The nanobody covered a largely helical face of a PABC domain-containing protein from leotiomyceta, where methionine and tyrosine side chains lay among charged lysines and glutamates. All structures and outcomes described here came from computation, and none was measured experimentally.

Target sequence: MLGEAIYPKIQAQQPELAGKITGMLLEMDNAELLSLVDDEAALRAKVDEAINVYDEYMKNKGGEGEAADASKQPKEAGKDSKTEETKS

Starting nanobody: QVQLVESGGGLVQAGGSLRLSCAASGNLAGLNVLGWYRQTPGSQRELVATILLGVPNSAGNTNYVDSVKGRFTISGDNAKNTVYLQMSSLKPEDTAVYYCNLVRPRLGGRENLEYWGQGTQVTVSS

Structure prediction before any mutation:
Amino acid sequence: MLGEAIYPKIQAQQPELAGKITGMLLEMDNAELLSLVDDEAALRAKVDEAINVYDEYMKNKGGEGEAADASKQPKEAGKDSKTEETKS
Amino acid sequence: QVQLVESGGGLVQAGGSLRLSCAASGNLAGLNVLGWYRQTPGSQRELVATILLGVPNSAGNTNYVDSVKGRFTISGDNAKNTVYLQMSSLKPEDTAVYYCNLVRPRLGGRENLEYWGQGTQVTVSS
Repeated sequence: MLGEAIYPKIQAQQPELAGKITGMLLEMDNAELLSLVDDEAALRAKVDEAINVYDEYMKNKGGEGEAADASKQPKEAGKDSKTEETKS
Repeated sequence: QVQLVESGGGLVQAGGSLRLSCAASGNLAGLNVLGWYRQTPGSQRELVATILLGVPNSAGNTNYVDSVKGRFTISGDNAKNTVYLQMSSLKPEDTAVYYCNLVRPRLGGRENLEYWGQGTQVTVSS
């Protein structure tokens, strides 16, 4: 429902990732998400934020597949991997 | 909650091939980066390859560590939410426990969601 309202606008900005970015936005509080439906500039900024979050994660893996980040990632993985995800 | 189930490990001679599978289930909304990692006793886990899970119109969002480029291929079956690691020209140095990992980066300064499988042993004999 809210996803159907914002998906076409996201698709205009990011055609290949629209479904995935919409999914990221739908994890927000409903009040915040509703404010984006009527404010296309704020929605565009939030889509840019979603792309930046992904890009920053990929950058922190130390040059994409180099061993530079391997020691950082594996040590932390088991502690946070059980986070509950039922609300999406 | 996301569950990751690895399979396909085993014993193989040097020069041989194996295909590992990682089936993901549960809430997969959002951008999910699936990675294969490997670990030998006494060492930290190291990244092998990553792929974006379930991206429409593209199979090509992949990355590899240099030591496996040209020998390993990561790929996805979006209909099954399953990612494969095709390993060819295997070397004894590739012997390790291989783990599937999934990370979902989130908005608003929220912590990334991260999930690990239980691991599958790959043993390459010379």

Residues were numbered sequentially along each chain, without an antibody numbering scheme. At the start, the binder's CDR1 lay against the target's K20, M24, Y54, Y57 and M58. CDR2 touched Y54, the framework reached K61, and CDR3 spanned a stretch from M24 and E27 to E49 and Y57. Each trial made replacements in the binder and was compared with the baseline, the best design up to that point.

## Trial 1: L52W

L52W replaced a CDR2 leucine that rested on the target's Y54. The variant came out ahead in the prediction and became the baseline. In a shifted pose, the tryptophan reached the target's K20, Y54 and Y57, and binder R106 met E27. The broad ring probably compensated, in this arrangement, for the contacts that binder L31 lost with Y54 and V33 lost with Y54 and M58.

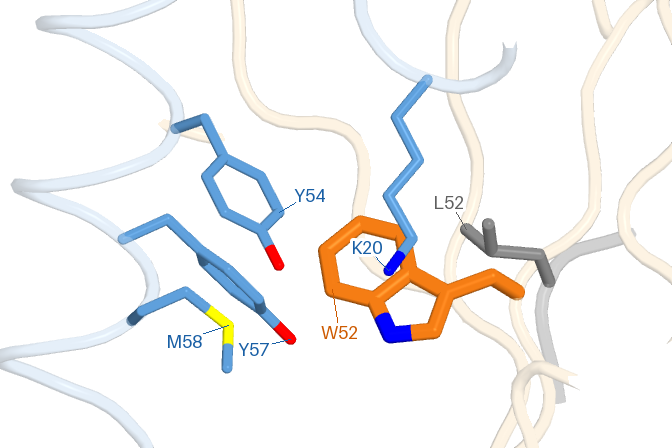
L52W near the target's K20, Y54, Y57 and M58, with the old side chain gray, the new one orange and target residues blue. These views use one predicted model apiece and draw its polar contacts as dashes; the text follows the consensus of the predictions, so the two can differ.

## Trial 2: P105L

P105L exchanged a CDR3 proline lying against the target's Y57. The prediction put it behind the baseline. Leucine added the target's V53, but the pose moved and binder R106 left E27. In this setting, the extra nonpolar contact apparently did not repay the rearrangement.

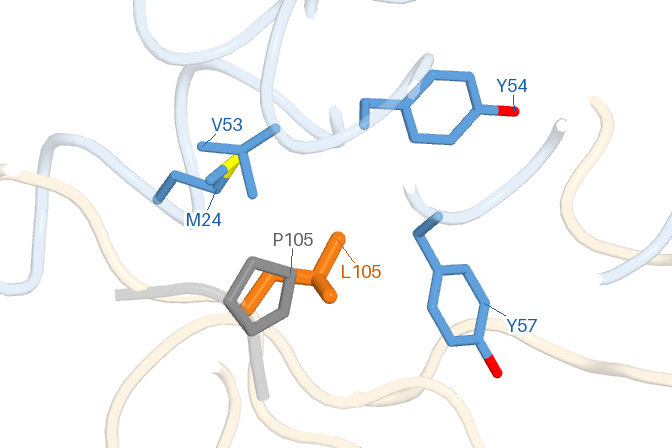
P105L beside the target's M24, V53, Y54 and Y57.

## Trial 3: A29S/L31I

A29S/L31I altered two CDR1 residues: A29 grazed the target's E27, and L31 sat against K20 and M24. The pair came out far behind in the prediction. No reliable pose emerged, so the contacts offered no explanation, and neither replacement could be singled out.

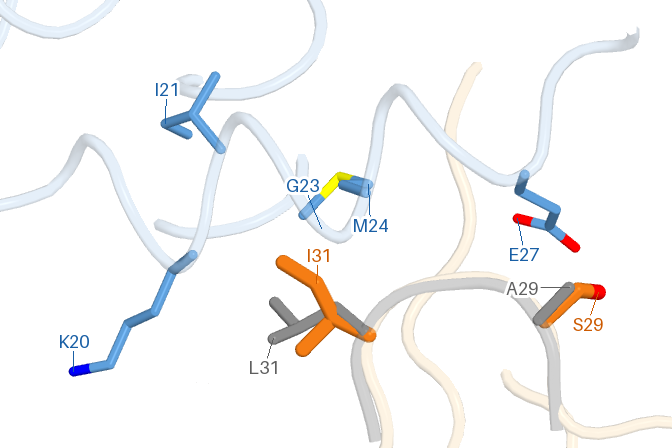
A29S/L31I overlaid on the baseline pose, near the target's K20, M24 and E27.

## Trial 4: A29S

A29S was next made alone, at the alanine that skimmed the target's E27. It finished behind in the prediction. Serine made equally marginal contact, while the pose shifted and binder W52 lost the target's K20. The hydroxyl seemed to find no partner to offset that loss.

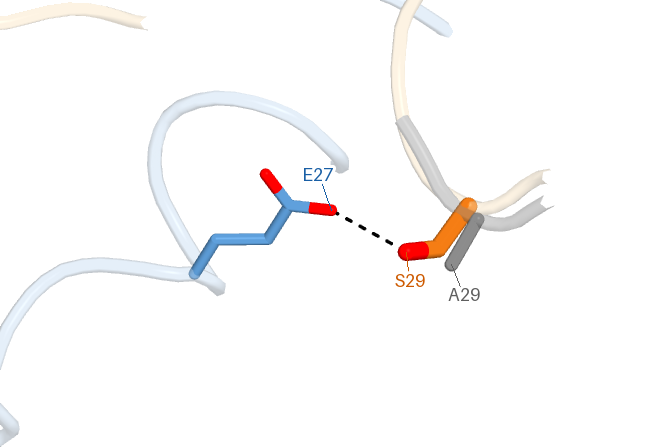
A29S next to the target's E27.

## Trial 5: L53P/G109Y

L53P/G109Y changed one residue in CDR2 and one in CDR3, neither in lasting contact with the target. In the prediction this variant fell far behind. It could not be placed with confidence. Proline restricts a backbone and losing glycine removes flexibility, so either replacement might have distorted its loop.

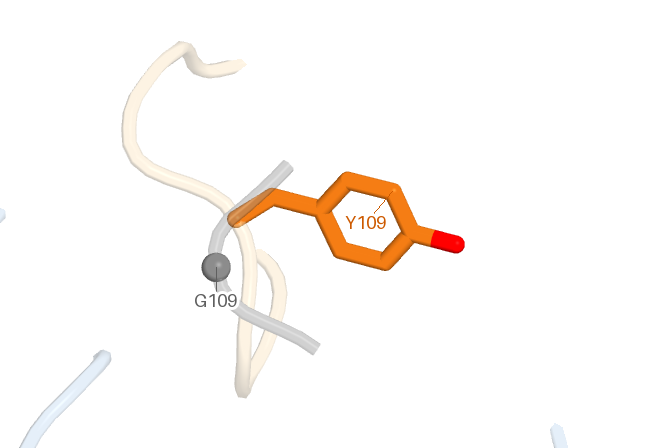
G109Y overlaid on the baseline pose, with no target residue close enough to draw.

## Trial 6: L53P/P105L

L53P/P105L combined replacements at L53, which had no consistent target contact, and P105, which touched the target's Y57. The baseline stayed ahead in the prediction. The pose shifted, P53 still had no stable partner, and L105 met the target's M24 and Y57. Since P105L had also trailed alone, the part played by P53 was unclear.

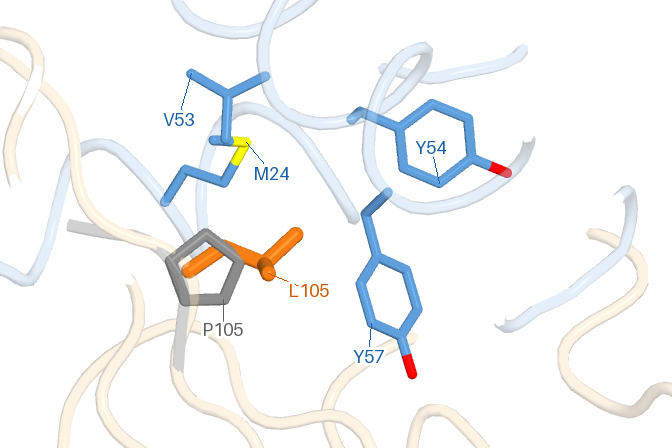
P105L among the target's M24, V53, Y54 and Y57.

## Trial 7: L31I

L31I alone replaced the leucine resting on the target's K20 and M24. This design came out behind in the prediction. Isoleucine kept both contacts and added the target's G23 in a shifted pose. Its branch close to the backbone may have fitted poorly while tryptophan occupied binder position 52.

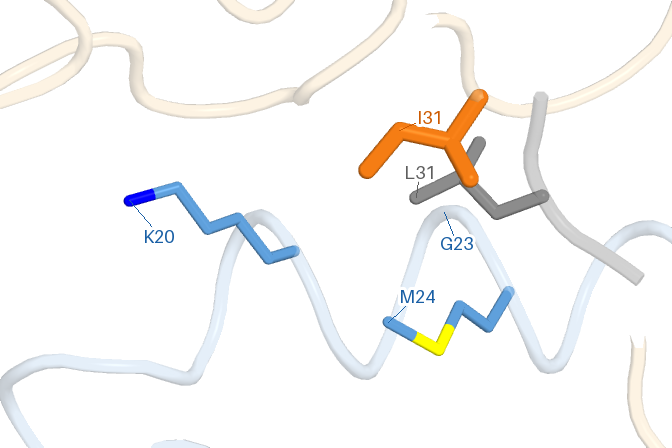
L31I against the target's K20, G23 and M24.

## Trial 8: L53P/R110K

L53P/R110K replaced two residues that had no persistent target contact in the baseline. The prediction left the pair far behind. No dependable pose was found, although lysine preserved the positive charge, and the contacts did not reveal why.

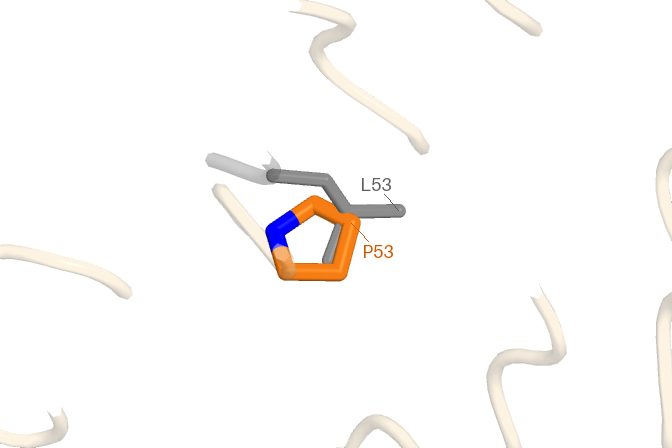
L53P overlaid on the baseline pose, with no target residue near enough to show.

## Trial 9: L31I/V103K

L31I/V103K changed the leucine on the target's K20 and M24 together with a CDR3 valine on Y57. It landed far behind in the prediction, without a credible pose. Because L31I alone had cost less, the lysine probably added to the damage by putting a charge where valine had covered an aromatic ring.

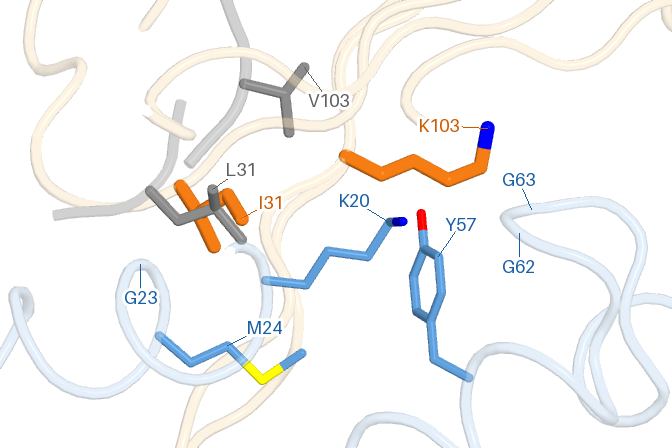
L31I/V103K with target residues including K20, M24 and Y57.

## Trial 10: W52D

W52D substituted aspartate for the tryptophan spanning the target's K20, Y54 and Y57. The variant came out behind in the prediction. Aspartate hydrogen-bonded to the target's Y54 and touched M58. As the pose moved, binder L31 regained Y54 and Y37 regained its hydrogen bond to K61, but R106 lost E27. A charged group may have been costly on this mostly nonpolar patch.

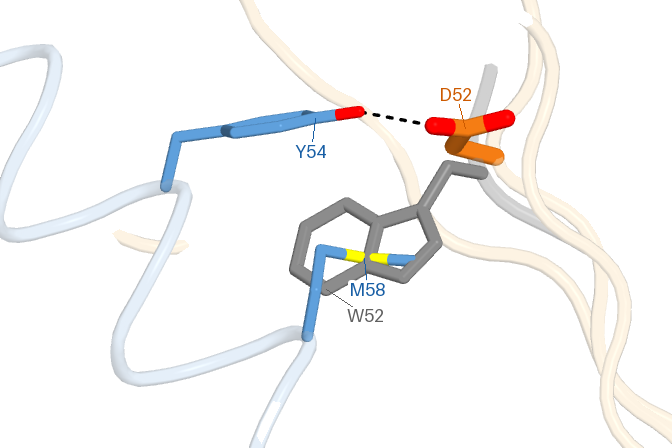
W52D beside the target's Y54 and M58.

## Trial 11: L31I/W52L

L31I/W52L changed two residues that shared the target's K20, with L31 also touching M24 and W52 also touching Y54 and Y57. The combination ended far behind in the prediction. Its placement was too uncertain to interpret, though the result agreed with the earlier preference for tryptophan over leucine.

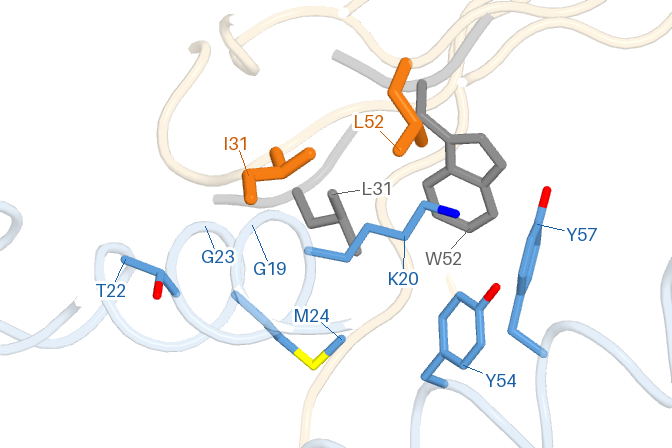
L31I/W52L overlaid on the baseline pose, near the target's K20, M24, Y54 and Y57.

## Trial 12: L31I/R104K

L31I/R104K replaced the leucine on the target's K20 and M24 and a CDR3 arginine that only brushed E27. The prediction placed it far behind, with no trustworthy pose. The drop exceeded that for L31I alone, suggesting that lysine could not stand in for arginine here, although so faint a contact did not explain it.

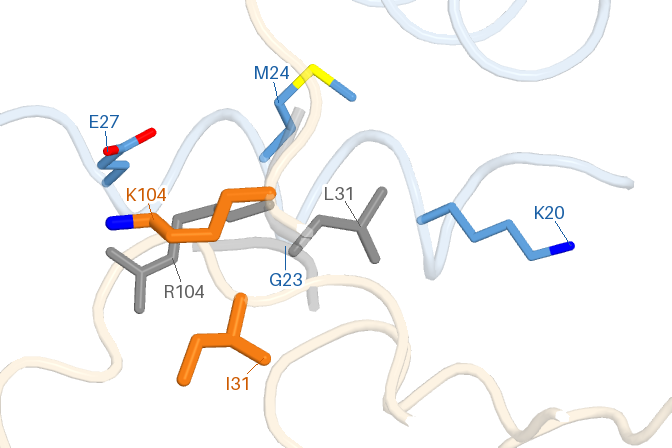
L31I/R104K overlaid on the baseline pose, near the target's K20, M24 and E27.

## Trial 13: L31I/W52G

L31I/W52G again changed the leucine on the target's K20 and M24 and the tryptophan on K20, Y54 and Y57. This pair came out far ahead in the prediction and became the baseline.

Glycine scarcely touched the target's Y54 and M58, but the pose shifted and I31 now reached Y54 as well as K20 and M24. Binder V33 recovered Y54 and M58, and Y37 hydrogen-bonded to K61, while R106 lost E27. Removing the side chain at 52 probably let CDR1 settle onto the target, which could explain why I31 had fared poorly with tryptophan or leucine there. W52G was never tried alone, so its effect with L31 remained unknown.

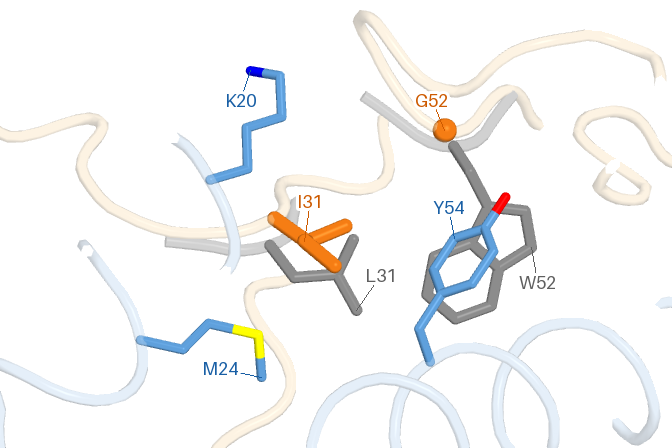
L31I/W52G by the target's K20, M24 and Y54.

## Trial 14: P105L/L107I

P105L/L107I altered two CDR3 residues. P105 now touched the target's V53 and Y57, and L107 lay against M24, L25, K46, E49 and A50. The variant moved ahead in the prediction and was carried forward as the baseline.

L105 added the target's Y54, I107 exchanged K46 for M28, and binder L47 lost K61. The two side chains plausibly covered the nonpolar surface more fully. P105L had trailed earlier, so its value might have depended on I107 or on the new pose, and neither replacement could be credited separately.

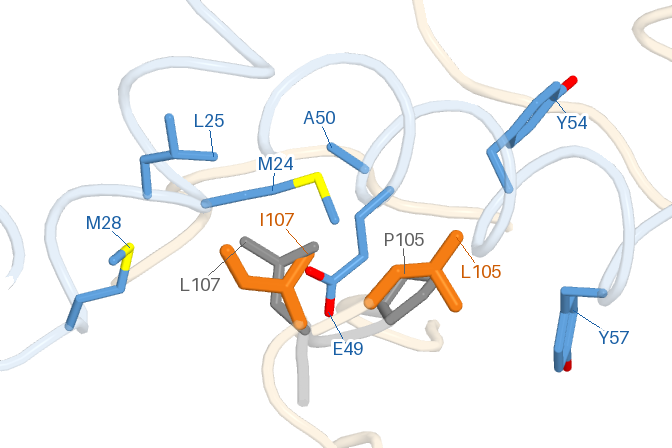
P105L/L107I against target residues including M24, M28, Y54 and Y57.

## Trial 15: G54S/N112D

G54S/N112D replaced a CDR2 glycine that skirted the target's L17 and K20 and a CDR3 asparagine that grazed Y57. It came out behind in the prediction. S54 lay against the target's K20, and D112 formed a salt bridge with K75. Binder L47, V55 and S58 gained contacts with K61, L17 and E16, respectively, but N78 lost its hydrogen bond to K20. The new polar contacts may have been too exposed to make up for that loss.

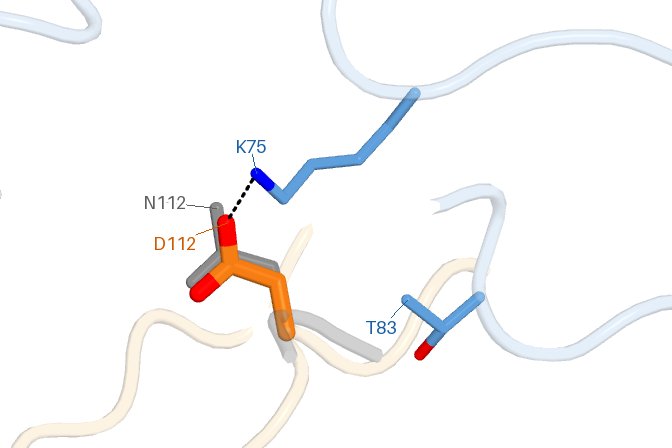
N112D near the target's K75 and T83.

## Trial 16: G30F/I31P

G30F/I31P changed adjacent CDR1 residues: G30 lightly touched the target's K20, G23 and M24, and I31 rested on K20, M24 and Y54. The prediction put this variant far behind. F30 met the target's G23 and E27, but P31 retained only K20. Binder P56 also lost E16, and R110 lost its hydrogen bond to the E27 backbone. Uncovering M24 and Y54 was a likely cost, although the replacements were not separated.

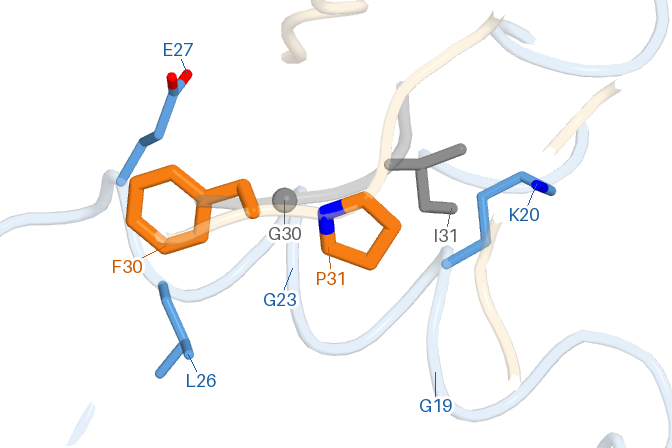
G30F/I31P near the target's K20, G23 and E27.

## The final design

The best design was that of trial 14, which differed from the start by L31I/L52G/P105L/L107I. It came out far ahead of the starting nanobody in the prediction, with a confidently modelled interface.

Final nanobody: QVQLVESGGGLVQAGGSLRLSCAASGNLAGINVLGWYRQTPGSQRELVATIGLGVPNSAGNTNYVDSVKGRFTISGDNAKNTVYLQMSSLKPEDTAVYYCNLVRLRIGGRENLEYWGQGTQVTVSS

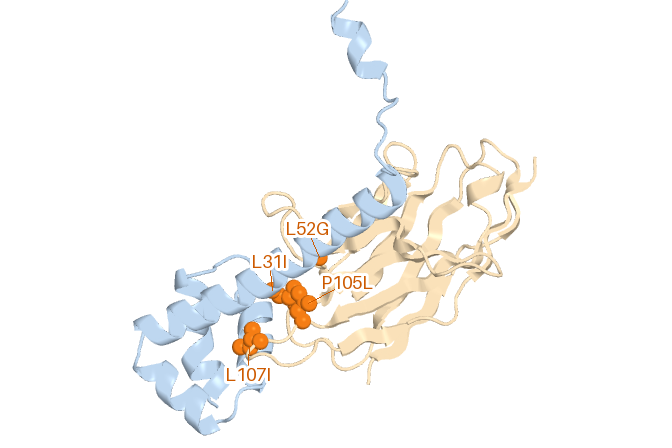
The final complex, with the target pale blue, the binder pale orange and side chains that differ from the start as orange spheres.

## What the target wanted

The predictions favored aliphatic side chains over the target's methionines and tyrosines. Binder I31 and V33 covered M24, Y54, Y57 and M58, V103 and L105 lay on Y57, and I107 sat among M24, L25 and M28. Isoleucine at 31 was favored only together with glycine at 52, and leucine at 105 only in the later design with I107.

Polar contacts surrounded this core. Binder R104 and R106 formed salt bridges with the target's E27, and R110 bonded to its backbone. Binder Y37 hydrogen-bonded to K61, N78 and the L53 backbone to K20, and the G108 backbone to E49.

The predictions disfavored serine at binder position 29, aspartate at 52, and the tested combinations containing proline at 31 or 53 or lysine at 103, 104 or 110. Added contacts did not ensure a better design, and the largest predicted gain came with a pair of replacements that removed a bulky side chain and brought CDR1 back onto the target's Y54 and M58.